# A minibinder on the delta subunit of phenylphosphate carboxylase

The surface covered by this binder combined helices, loops and a little strand, with nonpolar side chains lying among charged ones. It belonged to phenylphosphate carboxylase subunit delta from Planctomycetota.

Target sequence: MSRASTILLPKLLPIQWIIMDVDGVLTDGRITYDNNGVEQKSFHVRDGFALREWHGDGGQSAIVTGRISNIVAVRAAELGVTEVLQNVDNKASALLHLLNRSGCNANQVCAIGDDLPDLGMLAGAGFPVAVGDAAPEVREAAAYVTRAPGGGGAIREVVELILKARGRWPQVVRRCRGINP

Starting binder, 71 residues: DDLSSLSPEERAHLFEDERRFLEALLEAARAAASGRPSKSPFARRYAGIYTPEQVERFLEELDREEAEDLR

Folding the sequences together gives this model.
Amino acid sequence: MSRASTILLPKLLPIQWIIMDVDGVLTDGRITYDNNGVEQKSFHVRDGFALREWHGDGGQSAIVTGRISNIVAVRAAELGVTEVLQNVDNKASALLHLLNRSGCNANQVCAIGDDLPDLGMLAGAGFPVAVGDAAPEVREAAAYVTRAPGGGGAIREVVELILKARGRWPQVVRRCRGINP
Amino acid sequence: DDLSSLSPEERAHLFEDERRFLEALLEAARAAASGRPSKSPFARRYAGIYTPEQVERFLEELDREEAEDLR
């Protein structure tokens, strides 16, 4: 693709951090409670596989959410998510905080969002991404809009794009095929 | 290379998104030339790097690549 070799590729190669919202990005955006007020969330297994491969390639990840949920903490721990920021009022400030702690530059950050609260985080990232069903304003702010919707493999799509740009996706596939061809 | 292994639907999406971005980049290049803010905050970061004419050529190249992919 001409864009990947001319415009997009220089933005993908330096990425060291994937920073993402939960509701509407890792999930489909539904907030589900049972009759006892117990929250439930559904995550896509392909996103989980992709994040593990991302971390195995040396990549870092962060969750930045305005809500508080132990479900998020559990999912983050099992996937090895590097930083988990919950109860965030201002996602632009949260991104600046993460840059300061990590010592990385904005050009090393892919931020993934779906709705207006994510705009501040996207504005500060070198590679802002909107999920396929994101709000129009979020899609307008994005360098890339995924085909997949939130909760439907959007994180997988982004990780796959980055690893393919680096020529590292074939080794993921080979490892999954096993020892014998 | 890796993109050639994608399904027709996946390739169609990449063409569609590249067009979306290039159109935003064209608007940003034109807005910068007239001193107006761009609609796309991300594309604005590229204002001044490419002339409108360069971006128009990128769009023409994209059209050609998409046509070749459909053959």

Every structure and binding outcome here came from computation rather than experiment. A script chose the changes and applied each set to the best design so far, the incumbent.

## The first helix and its surroundings

The first design made D17S in the binder's first helix. Asp17 had no assignable partners, because the starting binder could not be placed reliably. With D17S in place, the binder was predicted to outbind the start, and it became the incumbent. Ser17 rested against target Tyr144, suggesting that a small, neutral side chain suited this aromatic neighbour better than a carboxylate.

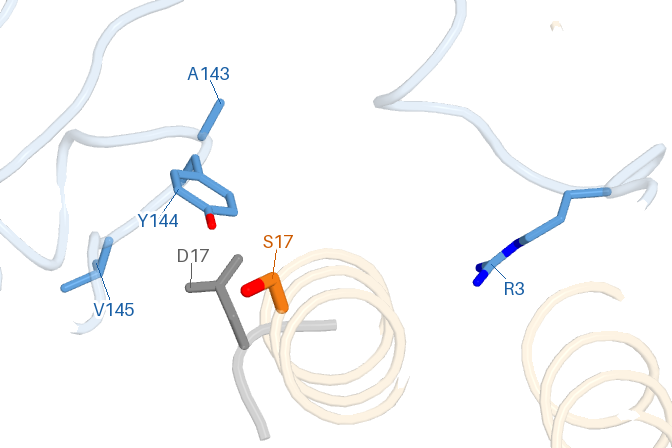
D17S near target Arg3, Ala143, Tyr144 and Val145, with the old side chain gray, the new one orange and target residues blue. The close-ups each come from a single predicted structure, whose polar contacts are dashed; the text goes by what most predictions agree on, which may be fewer bonds.

E18Q/Y46D altered first-helix Glu18, which hydrogen-bonded to the backbone of target Leu8, and second-helix Tyr46, which lay against target Lys11 and hydrogen-bonded to it. The pair was expected to weaken the complex and was dropped. Gln18 still touched Leu8 but lost the hydrogen bond, while Asp46 formed a salt bridge with Lys11. That bridge perhaps failed to repay the lost bonding and packing, though neither change was isolated.

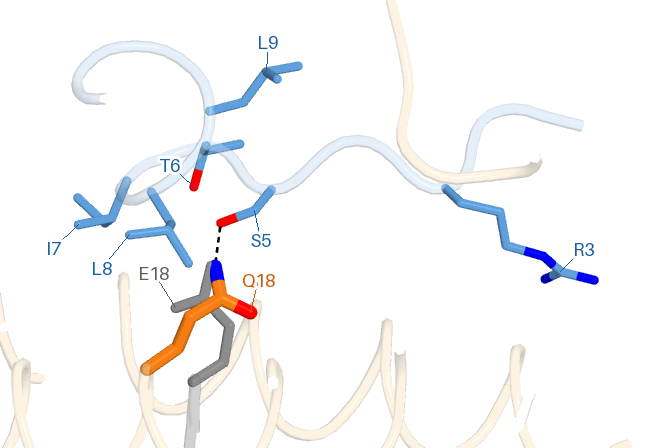
E18Q near target Arg3 and Ser5 through Leu9.

## The leading loop and adjoining helix

L6F/E9A changed the binder's loop residue Leu6, which leaned on target Lys164, and first-helix Glu9, which grazed target Arg147. In silico, the pair raised affinity greatly, giving a new incumbent. Phe6 reached target Leu161 as well as Lys164, while Ala9 still only grazed Arg147. The larger ring plausibly buried more nonpolar surface, but alanine may also have steadied the helix.

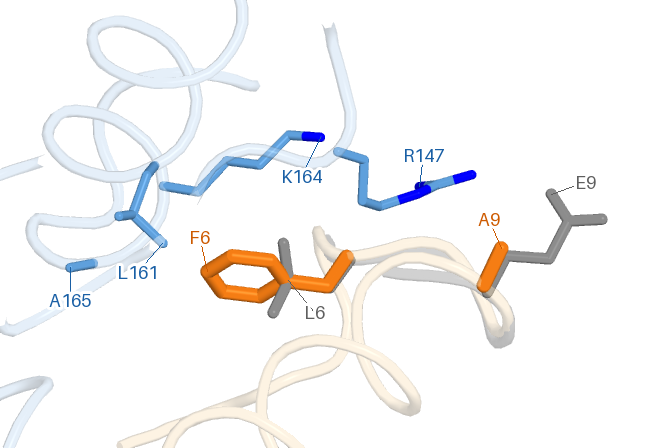
L6F/E9A near target Arg147, Leu161, Lys164 and Ala165.

E10N replaced a first-helix glutamate that formed a salt bridge with target Lys164 while lying near target Glu160. With E10N in place, the binder was predicted to underperform the incumbent. Asn10 merely brushed target Arg147 and Lys164, so the bridge had probably been worth more than any repulsion from Glu160 cost. Glu10 stayed.

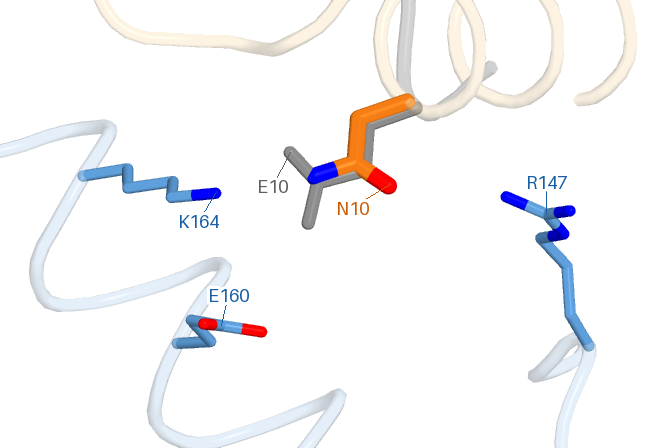
E10N near target Arg147, Glu160 and Lys164.

One turn along, H13L replaced a histidine that lay against target Tyr144 and Arg147 and hydrogen-bonded to the backbone of Val145. The change was expected to weaken the complex and was discarded. Leu13 kept only Arg147. An aliphatic side chain cannot hydrogen-bond, and extra packing by binder Phe6 and Glu10 apparently did not compensate.

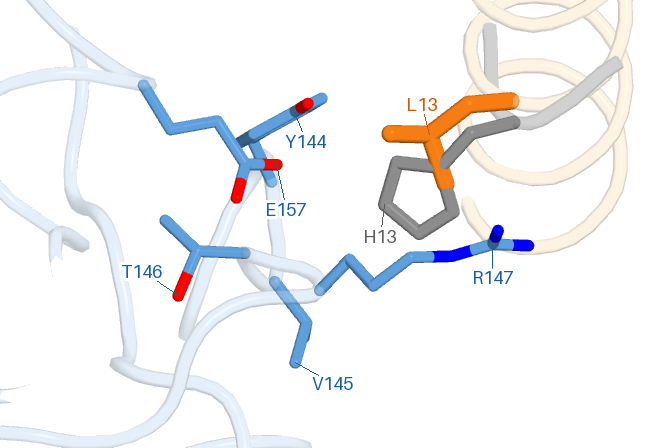
H13L near target Tyr144 through Arg147 and Glu157.

Further along the helix, F21M/L22I changed Phe21, which covered target Ile7 and Leu8, and Leu22, which skimmed Ile7. Computed affinity fell, and the incumbent stood. Met21 touched target Ile7 and Ala143 but left Leu8, and Ile22 found no lasting partner. Either losing the ring or placing a β-branched residue in a helix could have been responsible.

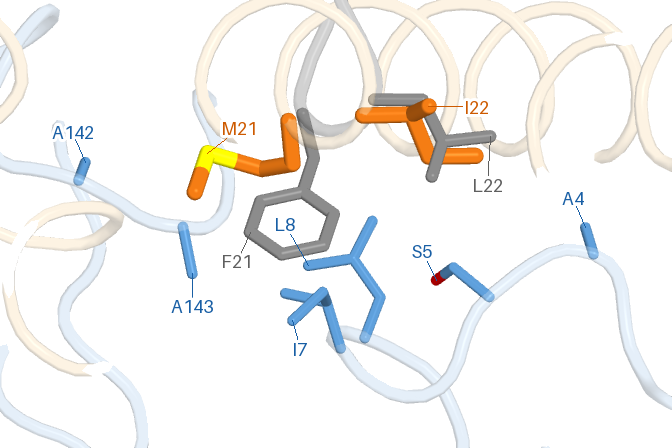
F21M/L22I near target Ala4, Ser5, Ile7, Leu8, Ala142 and Ala143.

Back in the binder's loop, S5D replaced a serine in faint contact with target Lys164 and Pro170. With S5D in place, the binder was predicted to roughly match the incumbent, which was retained. Asp5 settled against both residues without forming a salt bridge, and the closer contact seemed to add little.

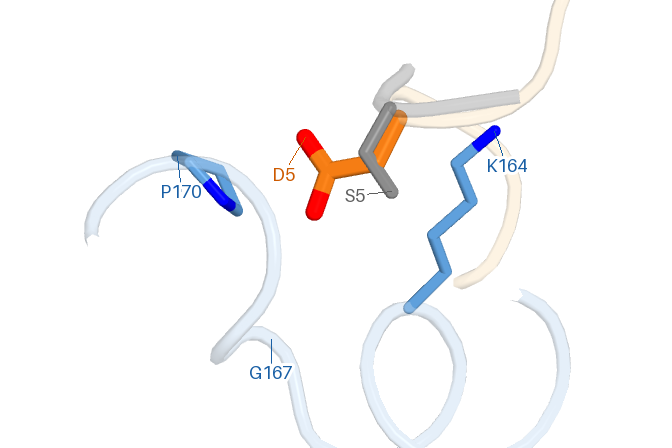
S5D near target Lys164, Gly167 and Pro170.

F6N exchanged the loop's ring, seated on target Leu161 and Lys164, for a small amide. It was expected to weaken the complex severely and was rejected. Asn6 held no steady contact, and binder Glu18 lost its hydrogen bonds to the backbone of target Ile7 and Leu8. Nonpolar bulk here therefore seemed to help position other parts of the interface.

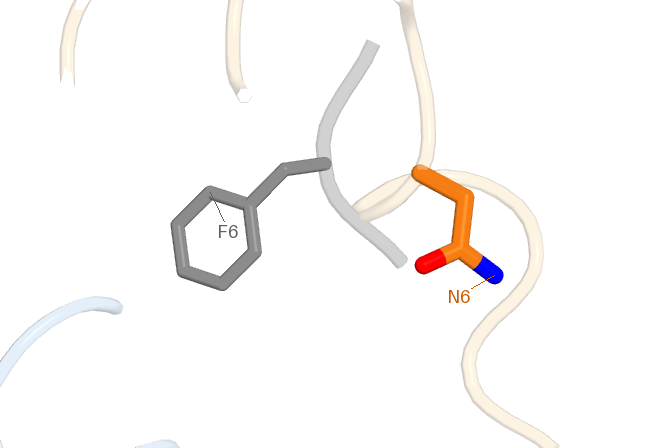
F6N, with the earlier binder superimposed on the new pose.

F6S/A9G changed the same ring together with Ala9, which lay at the fringe of target Arg147. In silico, affinity dropped sharply, and neither change was kept. No reliable pose emerged, so contacts could not be read. Loss of nonpolar packing would agree with F6N, although glycine may also have loosened the helix.

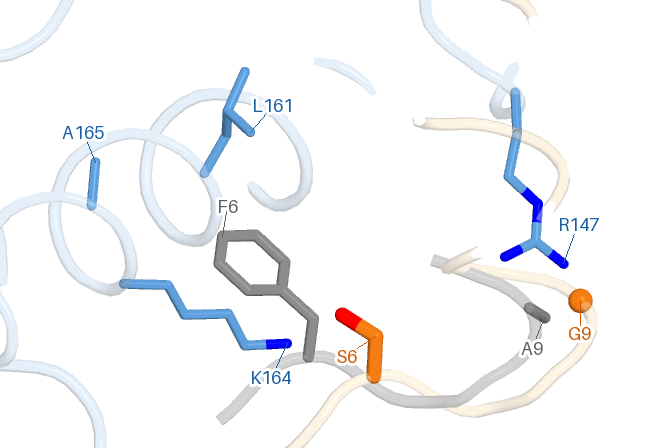
F6S/A9G near target Arg147, Leu161, Lys164 and Ala165.

## The later turns of the first helix

R30E reversed the charge of binder Arg30, which had no persistent partner on the target. With R30E in place, the binder was predicted to outbind the incumbent and succeeded it. Glu30 likewise had no partner, so local contacts did not explain the gain. Elsewhere, binder Phe15, Pro41 and Leu62 gained packing with target Ser5, Ala123 and Ala4, respectively, while binder Arg45 and Tyr46 lost hydrogen bonds. The binder may have shifted its seating.

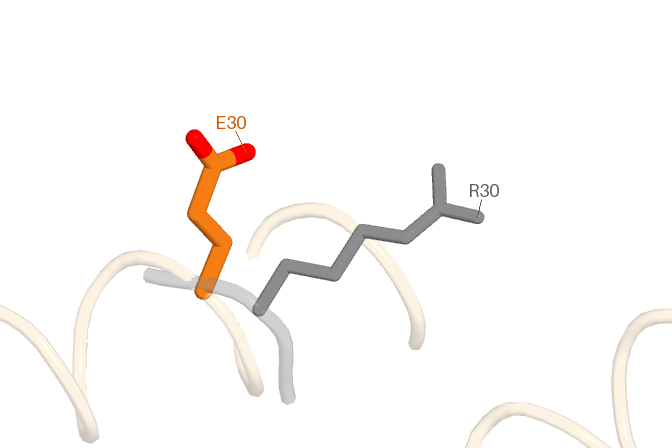
R30E, with the earlier binder superimposed on the new pose.

L22V shortened binder Leu22, which only just reached target Ile7. The change was expected to weaken the complex, and leucine stayed. Val22 still skimmed Ile7, but binder Phe15 and Leu62 lost their packing on target Ser5 and Ala4, and binder Glu65 lost its hydrogen bond to the Ser5 backbone. Valine, like the isoleucine tried earlier, is β-branched and may have disturbed how the helices sat together.

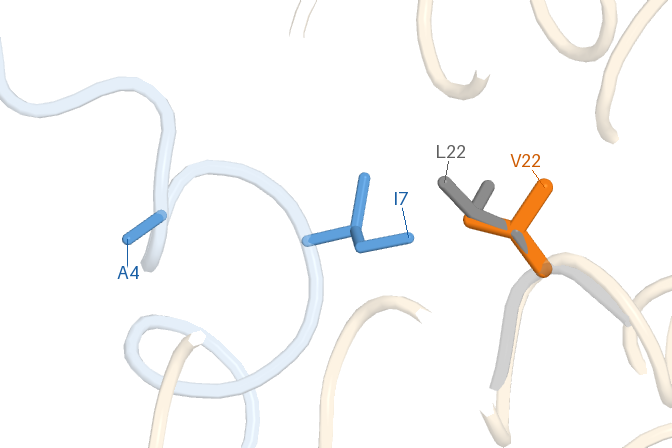
L22V near target Ala4 and Ile7.

## The target's amino-terminal segment

D1E lengthened the binder's first residue, which glanced off target Arg3. Computed affinity was essentially unaltered, and Asp1 remained. Glu1 made an equally light contact with target Thr6, as might be expected of a mobile chain end.

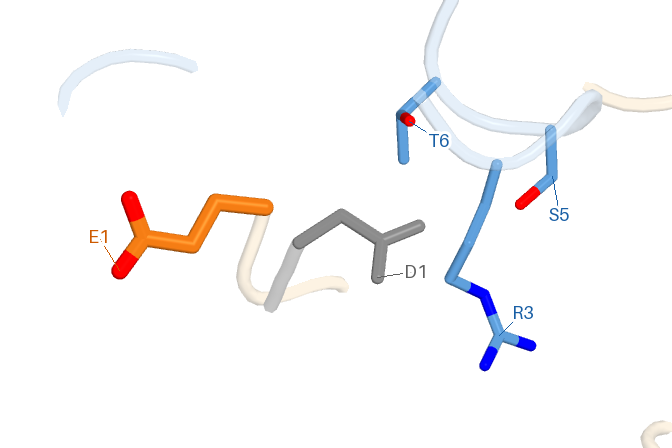
D1E near target Arg3, Ser5 and Thr6.

E18F replaced the first-helix glutamate that lay along target Ser5 through Leu8 and hydrogen-bonded to the backbone of Ile7 and Leu8. With E18F in place, the binder was predicted to fall short of the incumbent and was set aside. Phe18 touched target Ala4, Ser5, Leu8 and Leu9 but made no hydrogen bonds. As the design containing Gln18 had also suggested, this stretch of backbone probably preferred a carboxylate to accept bonds from its amides.

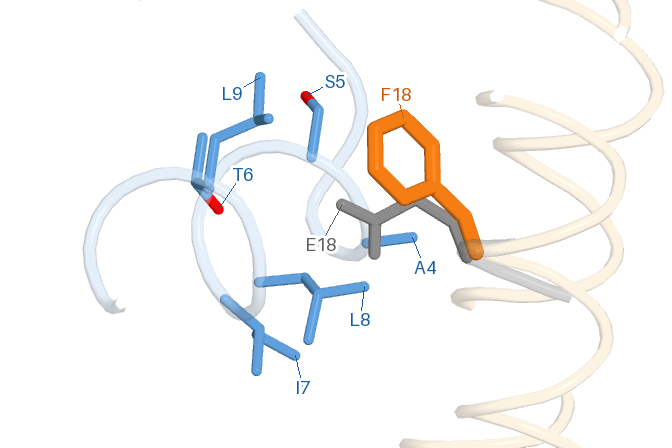
E18F near target Ala4 through Leu9.

In the binder's third helix, L62E changed a leucine resting on target Ala4 and Ser5. It was expected to weaken the complex greatly and was not kept. Glu62 instead formed a salt bridge with target Arg3, while binder Phe15 and Glu18 lost contact with Ser5. The new ion pair may have drawn the target's terminal segment out of a better-packed arrangement.

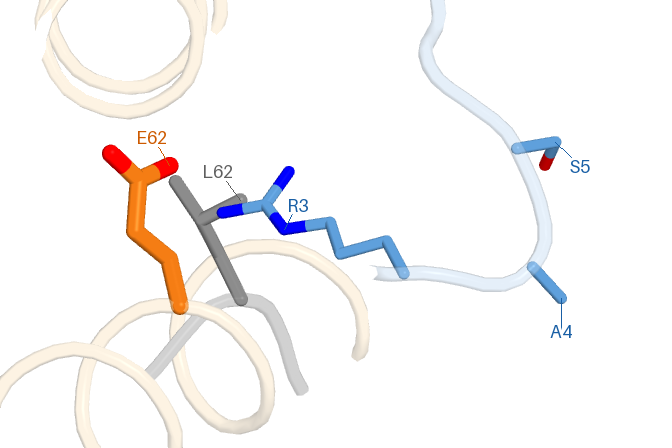
L62E near target Arg3, Ala4 and Ser5.

F58W enlarged a third-helix ring that sat against target Ile7. In silico, affinity fell steeply, and Phe58 was retained. Trp58 lay against target Met1 instead, and binder Phe42 lost target Leu8. The indole was probably too large for the space beside Ile7, and hydrogen bonds regained by binder Arg45 and Tyr46 did not appear to make up the loss.

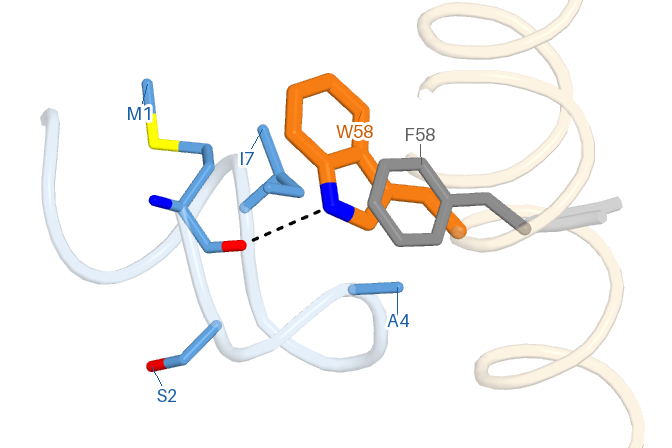
F58W near target Met1, Ser2, Ala4 and Ile7.

## The interface as a whole

The best design carried L6F/E9A/D17S/R30E. It had a confidently modelled interface and was predicted to bind far better than the start.

Final sequence: DDLSSFSPAERAHLFESERRFLEALLEAAEAAASGRPSKSPFARRYAGIYTPEQVERFLEELDREEAEDLR

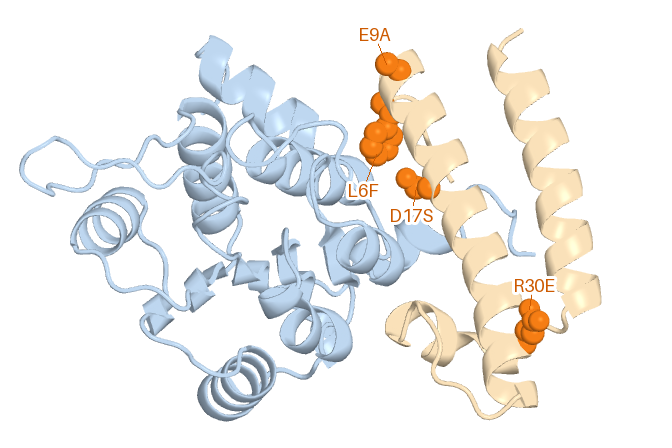
The final complex, with the target pale blue, the binder pale orange and side chains that differ from the start as orange spheres.

The predictions favored nonpolar packing combined with hydrogen bonds to the target's backbone. On one side, that meant a large hydrophobic residue at binder position 6 against target Leu161 and Lys164, an acid at 10 for Lys164, histidine at 13 for the Val145 backbone, and a small, neutral residue at 17 beside Tyr144. Along the target's amino-terminal segment, they favored a carboxylate at binder position 18, phenylalanine at 58, leucine at 22 and 62 and, less certainly, phenylalanine at 21. Glutamate was preferred to arginine at 30 for no evident local reason. Binder Arg20, Phe42, Arg45 and Glu65 also engaged the target but were never varied.

The predictions disfavored small polar residues at binder position 6, loss of the polar bonds at 10, 13 and 18, β-branching at 22, a larger ring at 58 and an acid at 62. New salt bridges that displaced existing packing brought no predicted gain.